# Nanobody design against a Brevibacterium LuxR family regulator

The starting design is a nanobody (VHH) directed at a LuxR family transcriptional regulator from Brevibacterium, or possibly one domain of it. All structures and binding outcomes described here are computed, not measured.

Target sequence: MMTDNPHIQNLGELAEELLQKARGASSGRAAHSVYSGRYLKQALLTLTAGTTMAEHDSPPEATLQVLQGSVALSSAEESWDLRAGDIMTIPPEGTDARRGDNRGVTLRVQVTQ

Starting nanobody: QVQLQESGGGLVQAGGSLRLSCAASGSDLDIDEMGWYRQAPGKEREFVAAILLEVLLAYADSVKGRFTISRDNAKNTVYLQMNSLKPEDTAVYYCAVGVGKRDLTDYWGQGTQVTVSS

Predicted complex (target, then binder):
Amino acid sequence: MMTDNPHIQNLGELAEELLQKARGASSGRAAHSVYSGRYLKQALLTLTAGTTMAEHDSPPEATLQVLQGSVALSSAEESWDLRAGDIMTIPPEGTDARRGDNRGVTLRVQVTQ
Amino acid sequence: QVQLQESGGGLVQAGGSLRLSCAASGSDLDIDEMGWYRQAPGKEREFVAAILLEVLLAYADSVKGRFTISRDNAKNTVYLQMNSLKPEDTAVYYCAVGVGKRDLTDYWGQGTQVTVSS
């Protein structure tokens, strides 16, 4: 019923599919669009191992939410450990994601413009 | 279907610069991630750089600080500015885009050769 609505997506199911894709990719990462409108965009990002995440010169307003797994984020001066259920604003320039857990981590990235 | 047109490859001396471009075209494009990969002879294709939602940039450690990825959303075009090139950067460079609303399908370009001589 609810799953038959084209405006409804189950993020848990998408994250699992995306994890399988990331494990098959040589980069150890995969991304998938959840929503892309004029002002609001959301994507899932899966990391399977020690890949770096973005540096950003002029970030829009954005949040990063951990849906499953865990990730360590670090900059030159700080580090943060995030686990499933955690959300934060996109960090300052120079921040890298350096580790996921062994099973992988799935992040939901939300951006307003 | 998504079609990718890469350009900007060539022969350059070590220490030089090149700028790669990749234009994505097709109907109903919803491209959230664009990136670059490379493959040297006898090696596996490796990740170079990607940009997600104009927010998250990622670089391989081997190119960080020398390469810069950027995107022109109006043209669905991704660029890779490659500075301080080394012979180890010699490879075929592939553009990749993530257009995966239902099938999680990625599309790849045909590649452009970059050769860095000493």
């Amino acid at each position: 019923m609810m799953t038959d609505n084209p405006h409804i997506q189950n993020l848990g199911e998408l994250a699992e599919e995306l994890l399988q894709k990331a494990r098959g990719a040589s980069s150890g990462r995969a991304a998938h669009s959840v929503y892309s409108g004029r002002y609001l965009k959301q994507a899932l990002l899966t990391l399977t191992a020690g890949t770096t995440m973005a540096e950003h010169d002029s970030p829009p307003e954005a949040t990063l939410q951990v849906l499953q797994g865990s990730v360590a984020l670090s900059s030159a001066e700080e580090s943060w450990d995030l686990r499933a259920g955690d959300i934060m604003t996109i960090p300052p320039e120079g921040t890298d994601a350096r580790r996921g857990d062994n099973r992988g981590v799935t992040l939901r990235v939300q951006v307003t413009q | 279907q998504v079609q990718l047109q890469e350009s900007g490859g060539g022969l350059v001396q070590a220490g030089g610069s090149l700028r790669l471009s990749c234009a994505a075209s097709g109907s109903d494009l919803d491209i959230d991630e664009m990136g670059w990969y490379r493959q040297a002879p006898g090696k596996e294709r490796e990740f170079v750089a990607a940009i997600l939602l104009e927010v998250l940039l990622a670089y391989a450690d081997s190119v960080k600080g020398r390469f810069t990825i950027s995107r022109d959303n109006a043209k669905n075009t991704v660029y890779l500015q490659m500075n301080s090139l080394k012979p180890e950067d010699t490879a075929v460079y592939y553009c990749a885009v993530g257009v995966g609303k239902r099938d999680l399908t990625d599309y790849w370009g045909q590649g452009t050769q970059v050769t860095v001589s000493s």

Numbering is sequential along each chain and follows no antibody scheme. CDR2 supplies much of the starting interface: L52, L53 and L56 cover a largely hydrophobic patch including target L45, A43 and M53, while L57 pairs its backbone with target A54. In CDR1, D32 hydrogen-bonds to target S33, and E33 forms a salt bridge with target R29. Framework residues Y37 and F47 lean against target S27.

## 1. L52F/V55E

With L52F/V55E, the modelled interface improves. The pose shifts, and the ring at CDR2 position 52 lies across target R29, A30, A31 and M53, whereas leucine met L45. Position 55 exchanges nonpolar contact with target P60 and A62 for backbone pairing with H56 and a hydrogen bond to Q110. Either mutation could be responsible, and this variant becomes the parent sequence.

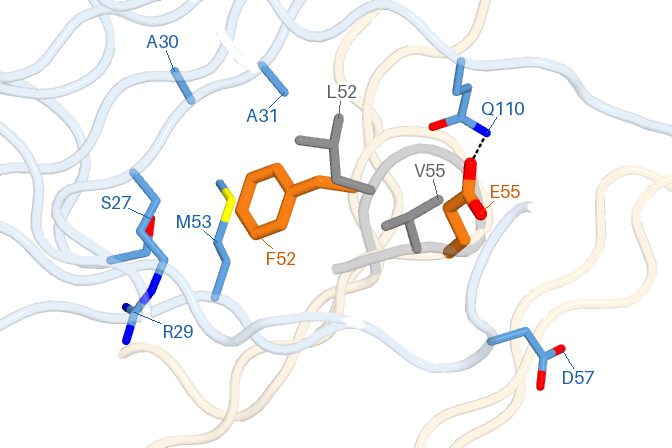
L52F/V55E near target R29, M53 and Q110, with old side chains gray, new ones orange and target residues blue. Here and below, any dashes link polar atoms that lie close in one sampled model; some don't hold up in repeat predictions, and the text doesn't count them.

## 2. G100V/L104T

The CDR3 pair G100V/L104T ranks lower than the parent sequence. Valine, like glycine, only grazes target H32. Threonine gives up the contacts of L104 with target E17, L18 and H32, and binder D106 loses its salt bridge to target K21. A small polar residue probably covers this helix-side patch poorly.

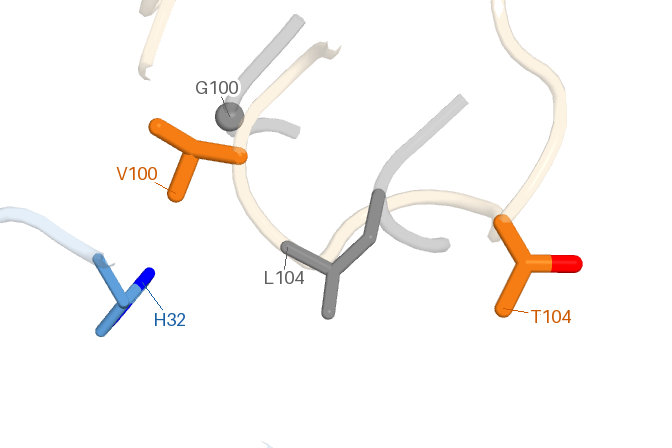
G100V/L104T beside target H32.

## 3. D32N/F52S/L53Y/L57E

D32N/F52S/L53Y/L57E is strongly disfavored by the calculation, which finds no reliable placement for the nanobody. In the parent sequence, D32 hydrogen-bonds to target H32 and S33, while F52, L53 and L57 bury nonpolar surface. Making all three CDR2 side chains more polar plausibly undermines that core.

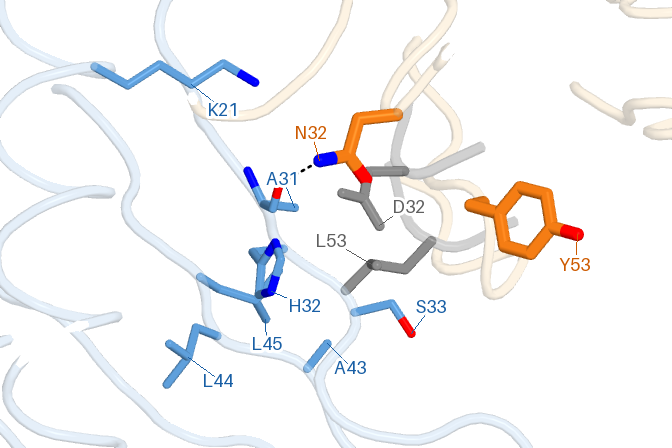
D32N and L53Y with target H32, S33, A43 and L45.

## 4. L53F/L56F

Predicted affinity is lower for L53F/L56F. Both CDR2 leucines touched target L45, and neither ring does: F53 lies against target S33, K41 and A43, and F56 against R108. Binder D32 also leaves target H32. The combined bulk may unseat the loop, without showing that either ring is harmful alone.

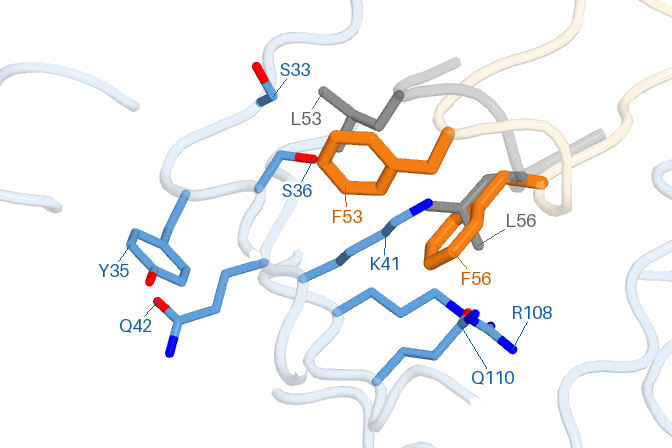
L53F/L56F near target S33, K41 and R108.

## 5. E55I/G100S

The modelled interface deteriorates with E55I/G100S, and the nanobody adopts a different pose. Isoleucine meets target K41 and A43, abandoning the glutamate's bonds to H56 and Q110, while S100 rests against target K21. Those lost bonds may have held CDR2 in register.

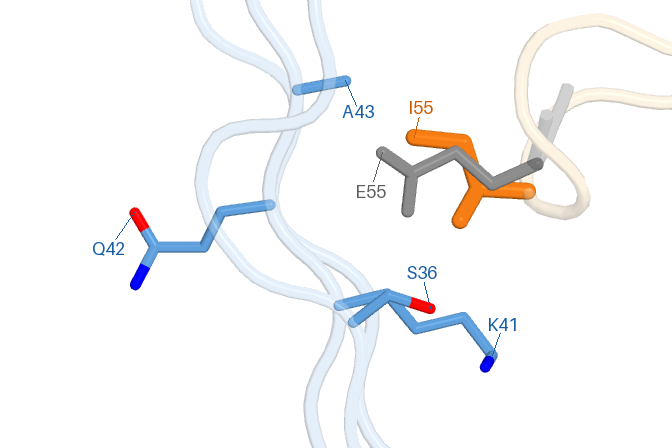
E55I near target K41 and A43.

## 6. F52Y/E54K/Y59K/R102F

F52Y/E54K/Y59K/R102F ranks far lower, leaving the binding geometry uncertain. Binder E54 had a salt bridge with target K41, and Y59 lay at the edge of target R29, so both new lysines could face like charges. The effects of the hydroxyl at 52 and the ring at peripheral position 102 cannot be separated out.

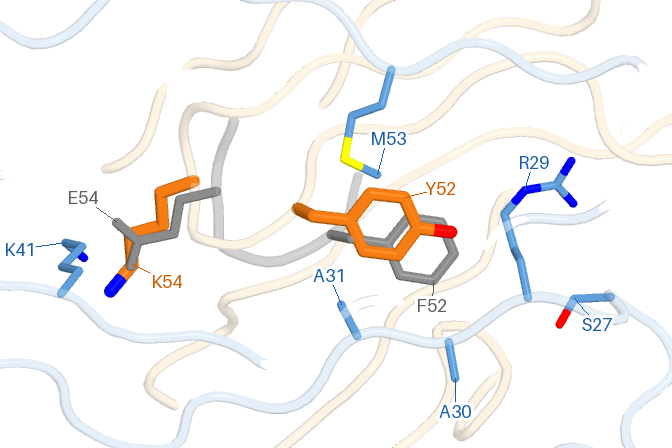
F52Y and E54K with target R29, K41 and M53.

## 7. D32S/R102Y

The calculation disfavors D32S/R102Y. Serine keeps none of the aspartate's steady contacts with target A31, H32 and S33. Y102 settles against target H32, while binder L104 loses its whole patch, suggesting that the tyrosine competes for that space.

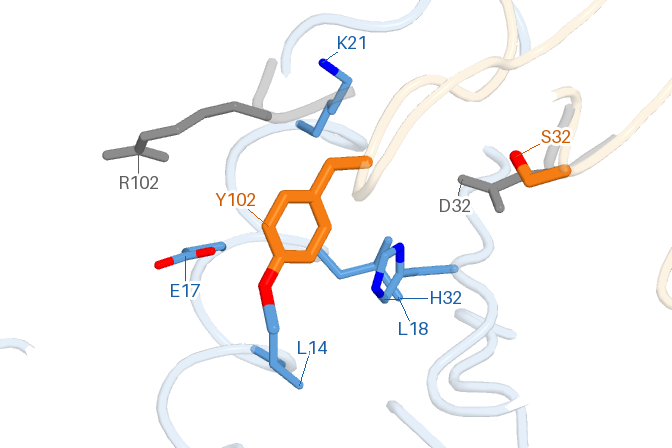
D32S/R102Y near target E17, L18 and H32.

## 8. L53V/Y59R

For L53V/Y59R, predicted affinity is much lower and no dependable pose emerges. L53 spanned target A31, H32, S33, A43 and L45, a hollow that the shorter valine may underfill. Arginine at 59 could also repel target R29.

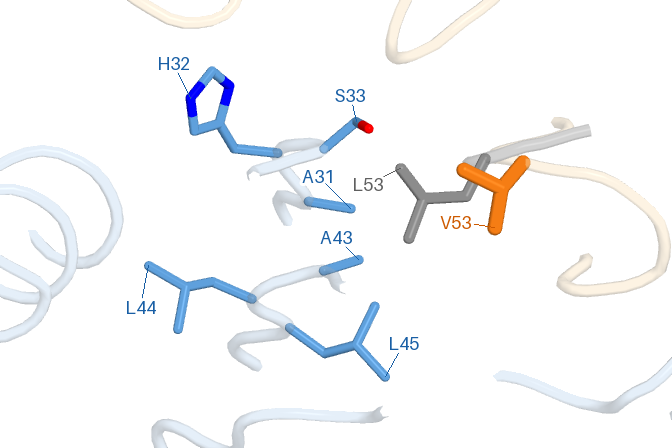
L53V laid onto the parent pose, among target A31, A43 and L45.

## 9. D32Q/L56V

D32Q/L56V ranks lower. Glutamine still hydrogen-bonds to target S33 but misses A31 and H32. Valine retains target M53 and adds R108, yet loses L45 and E55, suggesting that position 56 benefits from a longer reach.

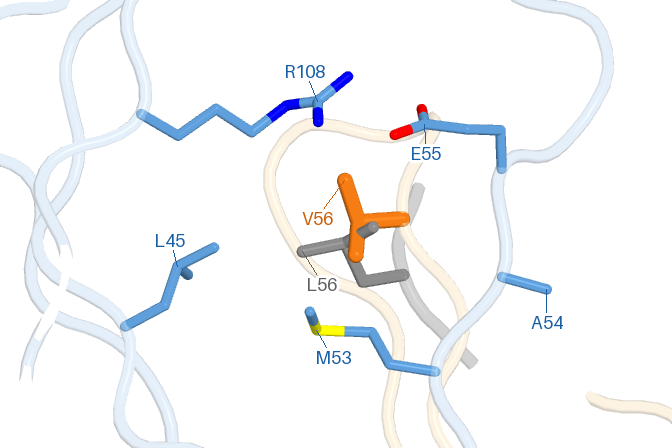
L56V near target L45, M53 and R108.

## 10. D32N/G100L/R102K/L104W

Predicted affinity is essentially unchanged by D32N/G100L/R102K/L104W, so the parent sequence stays. In a shifted pose, W104 pairs with the backbone of target K21 and spreads over A22, G24, A25 and A30. L100 meets target K21, K102 skims it, and N32 bonds to the backbone of target A31. These gains seem offset by losses, including binder E55's backbone pairing and D106's salt bridge.

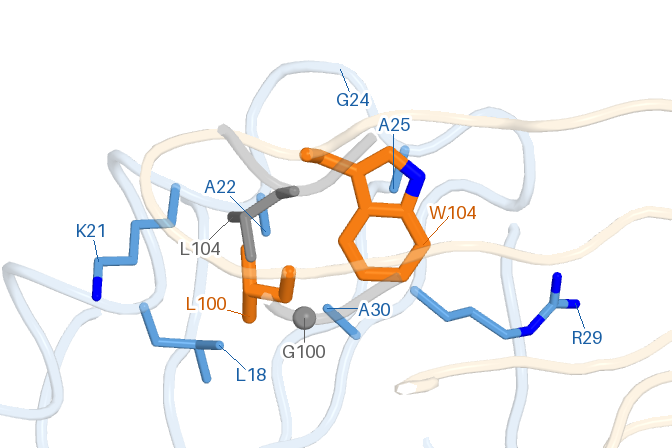
G100L and L104W near target K21, A22 and A25.

## 11. E55W/L57I

With E55W/L57I, the modelled interface deteriorates. Both positions lose their backbone hydrogen bonds, to target H56 and A54 respectively, and the new side chains make only glancing contact. Extra hydrophobic bulk apparently cannot substitute for this pairing.

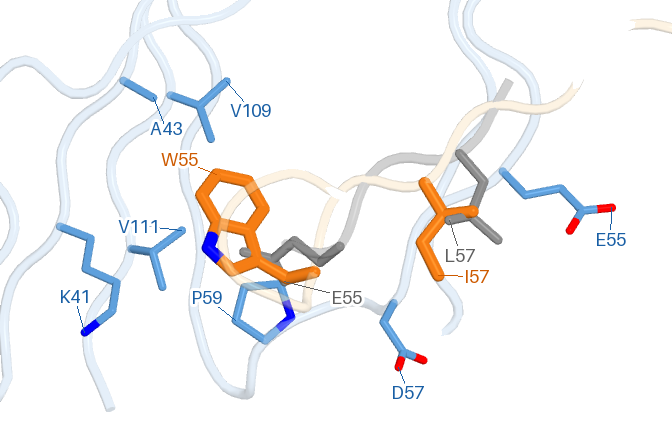
E55W/L57I near target K41, A43 and D57.

## 12. L56M/A58Q

L56M/A58Q is disfavored by the calculation. Where alanine simply touched target R29, Q58 hydrogen-bonds to it and to the backbone of S27. Methionine, however, loses target L45 and E55 while gaining R108, and the bonds from binder D32 to target H32 and binder E55 to target Q110 disappear. The new bonds at the rim apparently do not compensate.

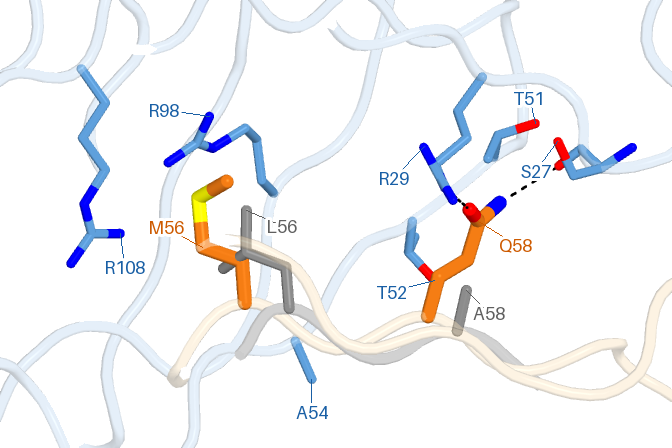
L56M/A58Q near target S27, R29 and R108.

## 13. D32T/L53H/L57D/R102A

D32T/L53H/L57D/R102A ranks far lower, and the model cannot settle on a complex. R102 had little contact to lose. Likelier causes are the missing carboxylate at 32, a polar ring in the hollow that L53 filled, and a negative charge replacing leucine against target H56.

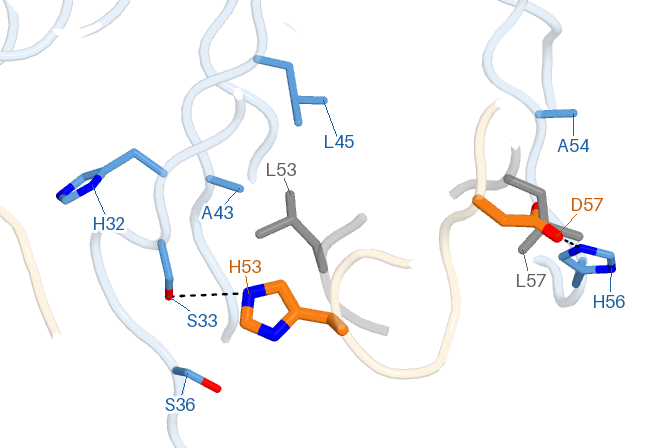
L53H and L57D with target A43, L45 and H56.

## 14. F52Y/L104F

Predicted affinity is higher for F52Y/L104F. Tyrosine preserves the ring contacts at 52 and adds a hydrogen bond to target S27. F104 keeps target E17, L18 and H32 and extends to K21, whose aliphatic stem suits an aromatic neighbor. Both mutations enter the parent sequence, their separate shares unknown.

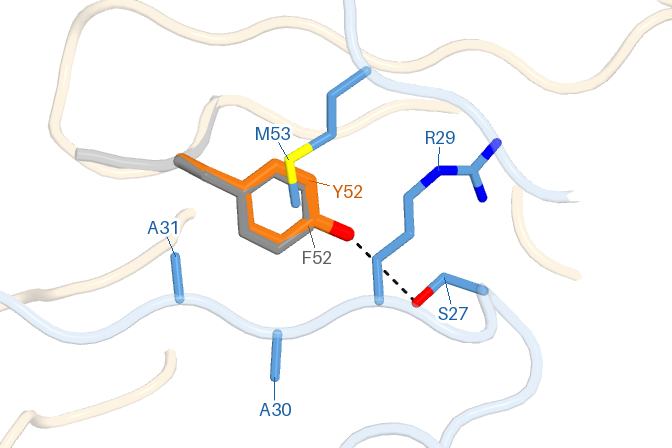
F52Y near target S27, R29 and M53.

## 15. F104G/D106L

The CDR3 variant F104G/D106L ranks lower. Glycine vacates the patch that the ring covered, and leucine cannot replace the salt bridge from D106 to target K21. Together they seem to remove the loop's hold on the helix.

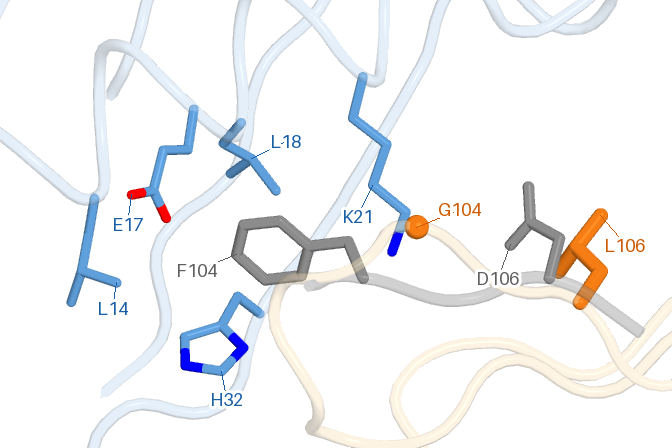
F104G/D106L near target L18, K21 and H32.

## 16. L56F/G100S

The calculation favors L56F/G100S, which becomes the parent sequence. F56 retains target L45, M53 and E55 and also reaches R98 and R108, where cation–π attraction is plausible. S100 only brushes target H32 and S33, without the backbone bond that glycine had by now formed to H32. Both mutations appeared in lower-ranking variants, so context matters: here L53 and E55 remain in place.

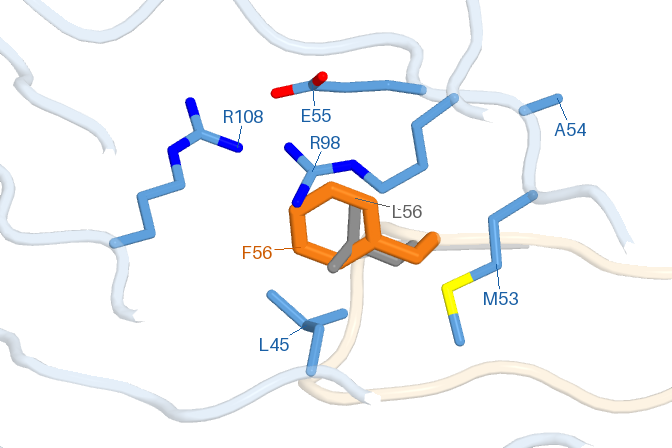
L56F among target L45, M53, R98 and R108.

## 17. Y52G/L53S/F56M/R102K

Predicted affinity is far lower with Y52G/L53S/F56M/R102K, and the pose becomes unreliable. Two rings and a leucine that covered target A31, L45 and M53 are replaced at once. This probably matters more than the conservative change at 102, which touched target L14.

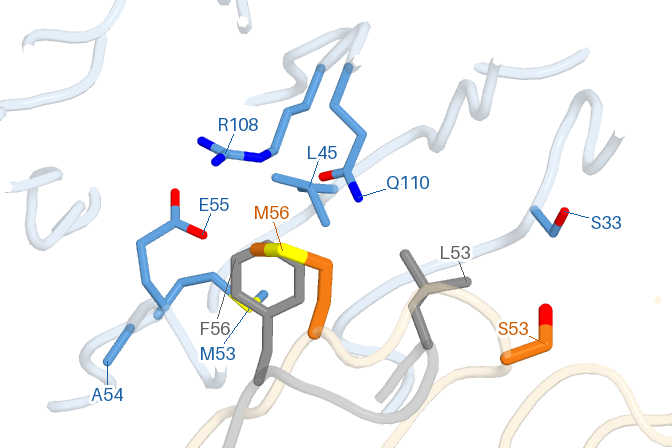
L53S and F56M with target S33, L45 and M53.

## 18. Y52F/L57T/Y59Q/K101N

The modelled interface improves with Y52F/L57T/Y59Q/K101N, and all four mutations are kept. T57 preserves the backbone pairing with target A54 and the contact with H56, and adds a hydrogen bond to that histidine. F52 covers the same residues as tyrosine, so the hydroxyl looks dispensable. Q59 and N101 remain marginal, while binder S100 gains a bond to the backbone of target S33. No mutation is isolated as the cause.

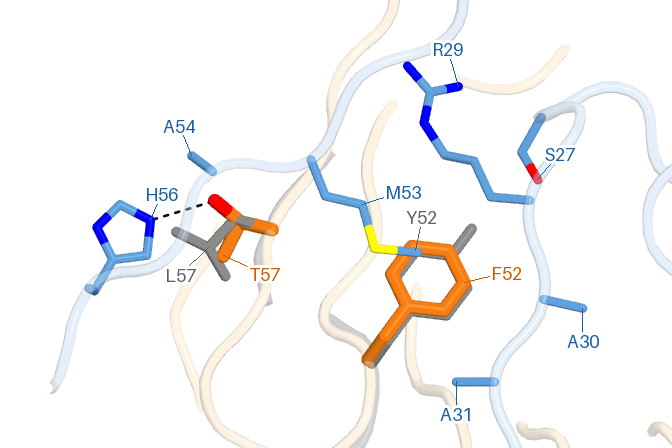
Y52F and L57T near target R29, M53, A54 and H56.

## The resulting design

Variant 18 is the best overall, ranking far higher than the start with a confidently predicted interface. Its net mutations are L52F/V55E/L56F/L57T/Y59Q/G100S/K101N/L104F.

Final nanobody: QVQLQESGGGLVQAGGSLRLSCAASGSDLDIDEMGWYRQAPGKEREFVAAIFLEEFTAQADSVKGRFTISRDNAKNTVYLQMNSLKPEDTAVYYCAVGVSNRDFTDYWGQGTQVTVSS

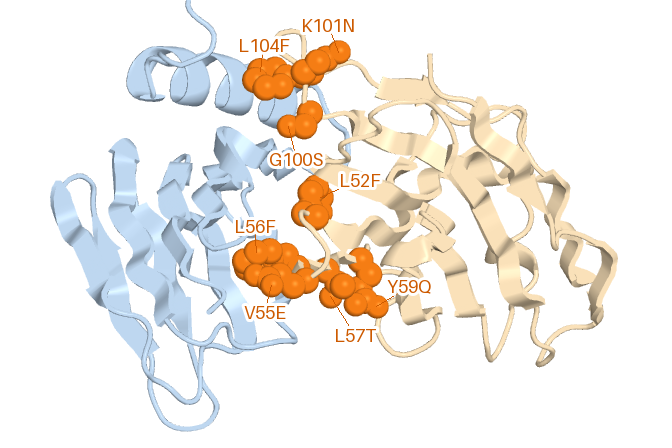
The final complex, with the target pale blue, the nanobody pale orange and side chains that differ from the start as orange spheres.

## What the target asks of a binder

The predictions favor a hydrophobic CDR2 core: an aromatic ring at 52 over target R29–A31 and M53, leucine at 53 against target A43 and L45, and phenylalanine at 56 reaching target R98 and R108. Beside it, binder E55 and T57 pair with the backbone of target H56 and A54, and their side chains add a salt bridge to target R108 and a hydrogen bond to H56.

On the flanks, the calculation favors D32 against target H32 and S33, a large hydrophobic residue such as phenylalanine at 104 against the helix, and D106 opposite target K21.

It disfavors variants that replace L53 or E55, shrink 52 or 104, or put negative charge at 57 or positive charge at 54 or 59. Because every variant combines mutations, these preferences for single positions remain inferences.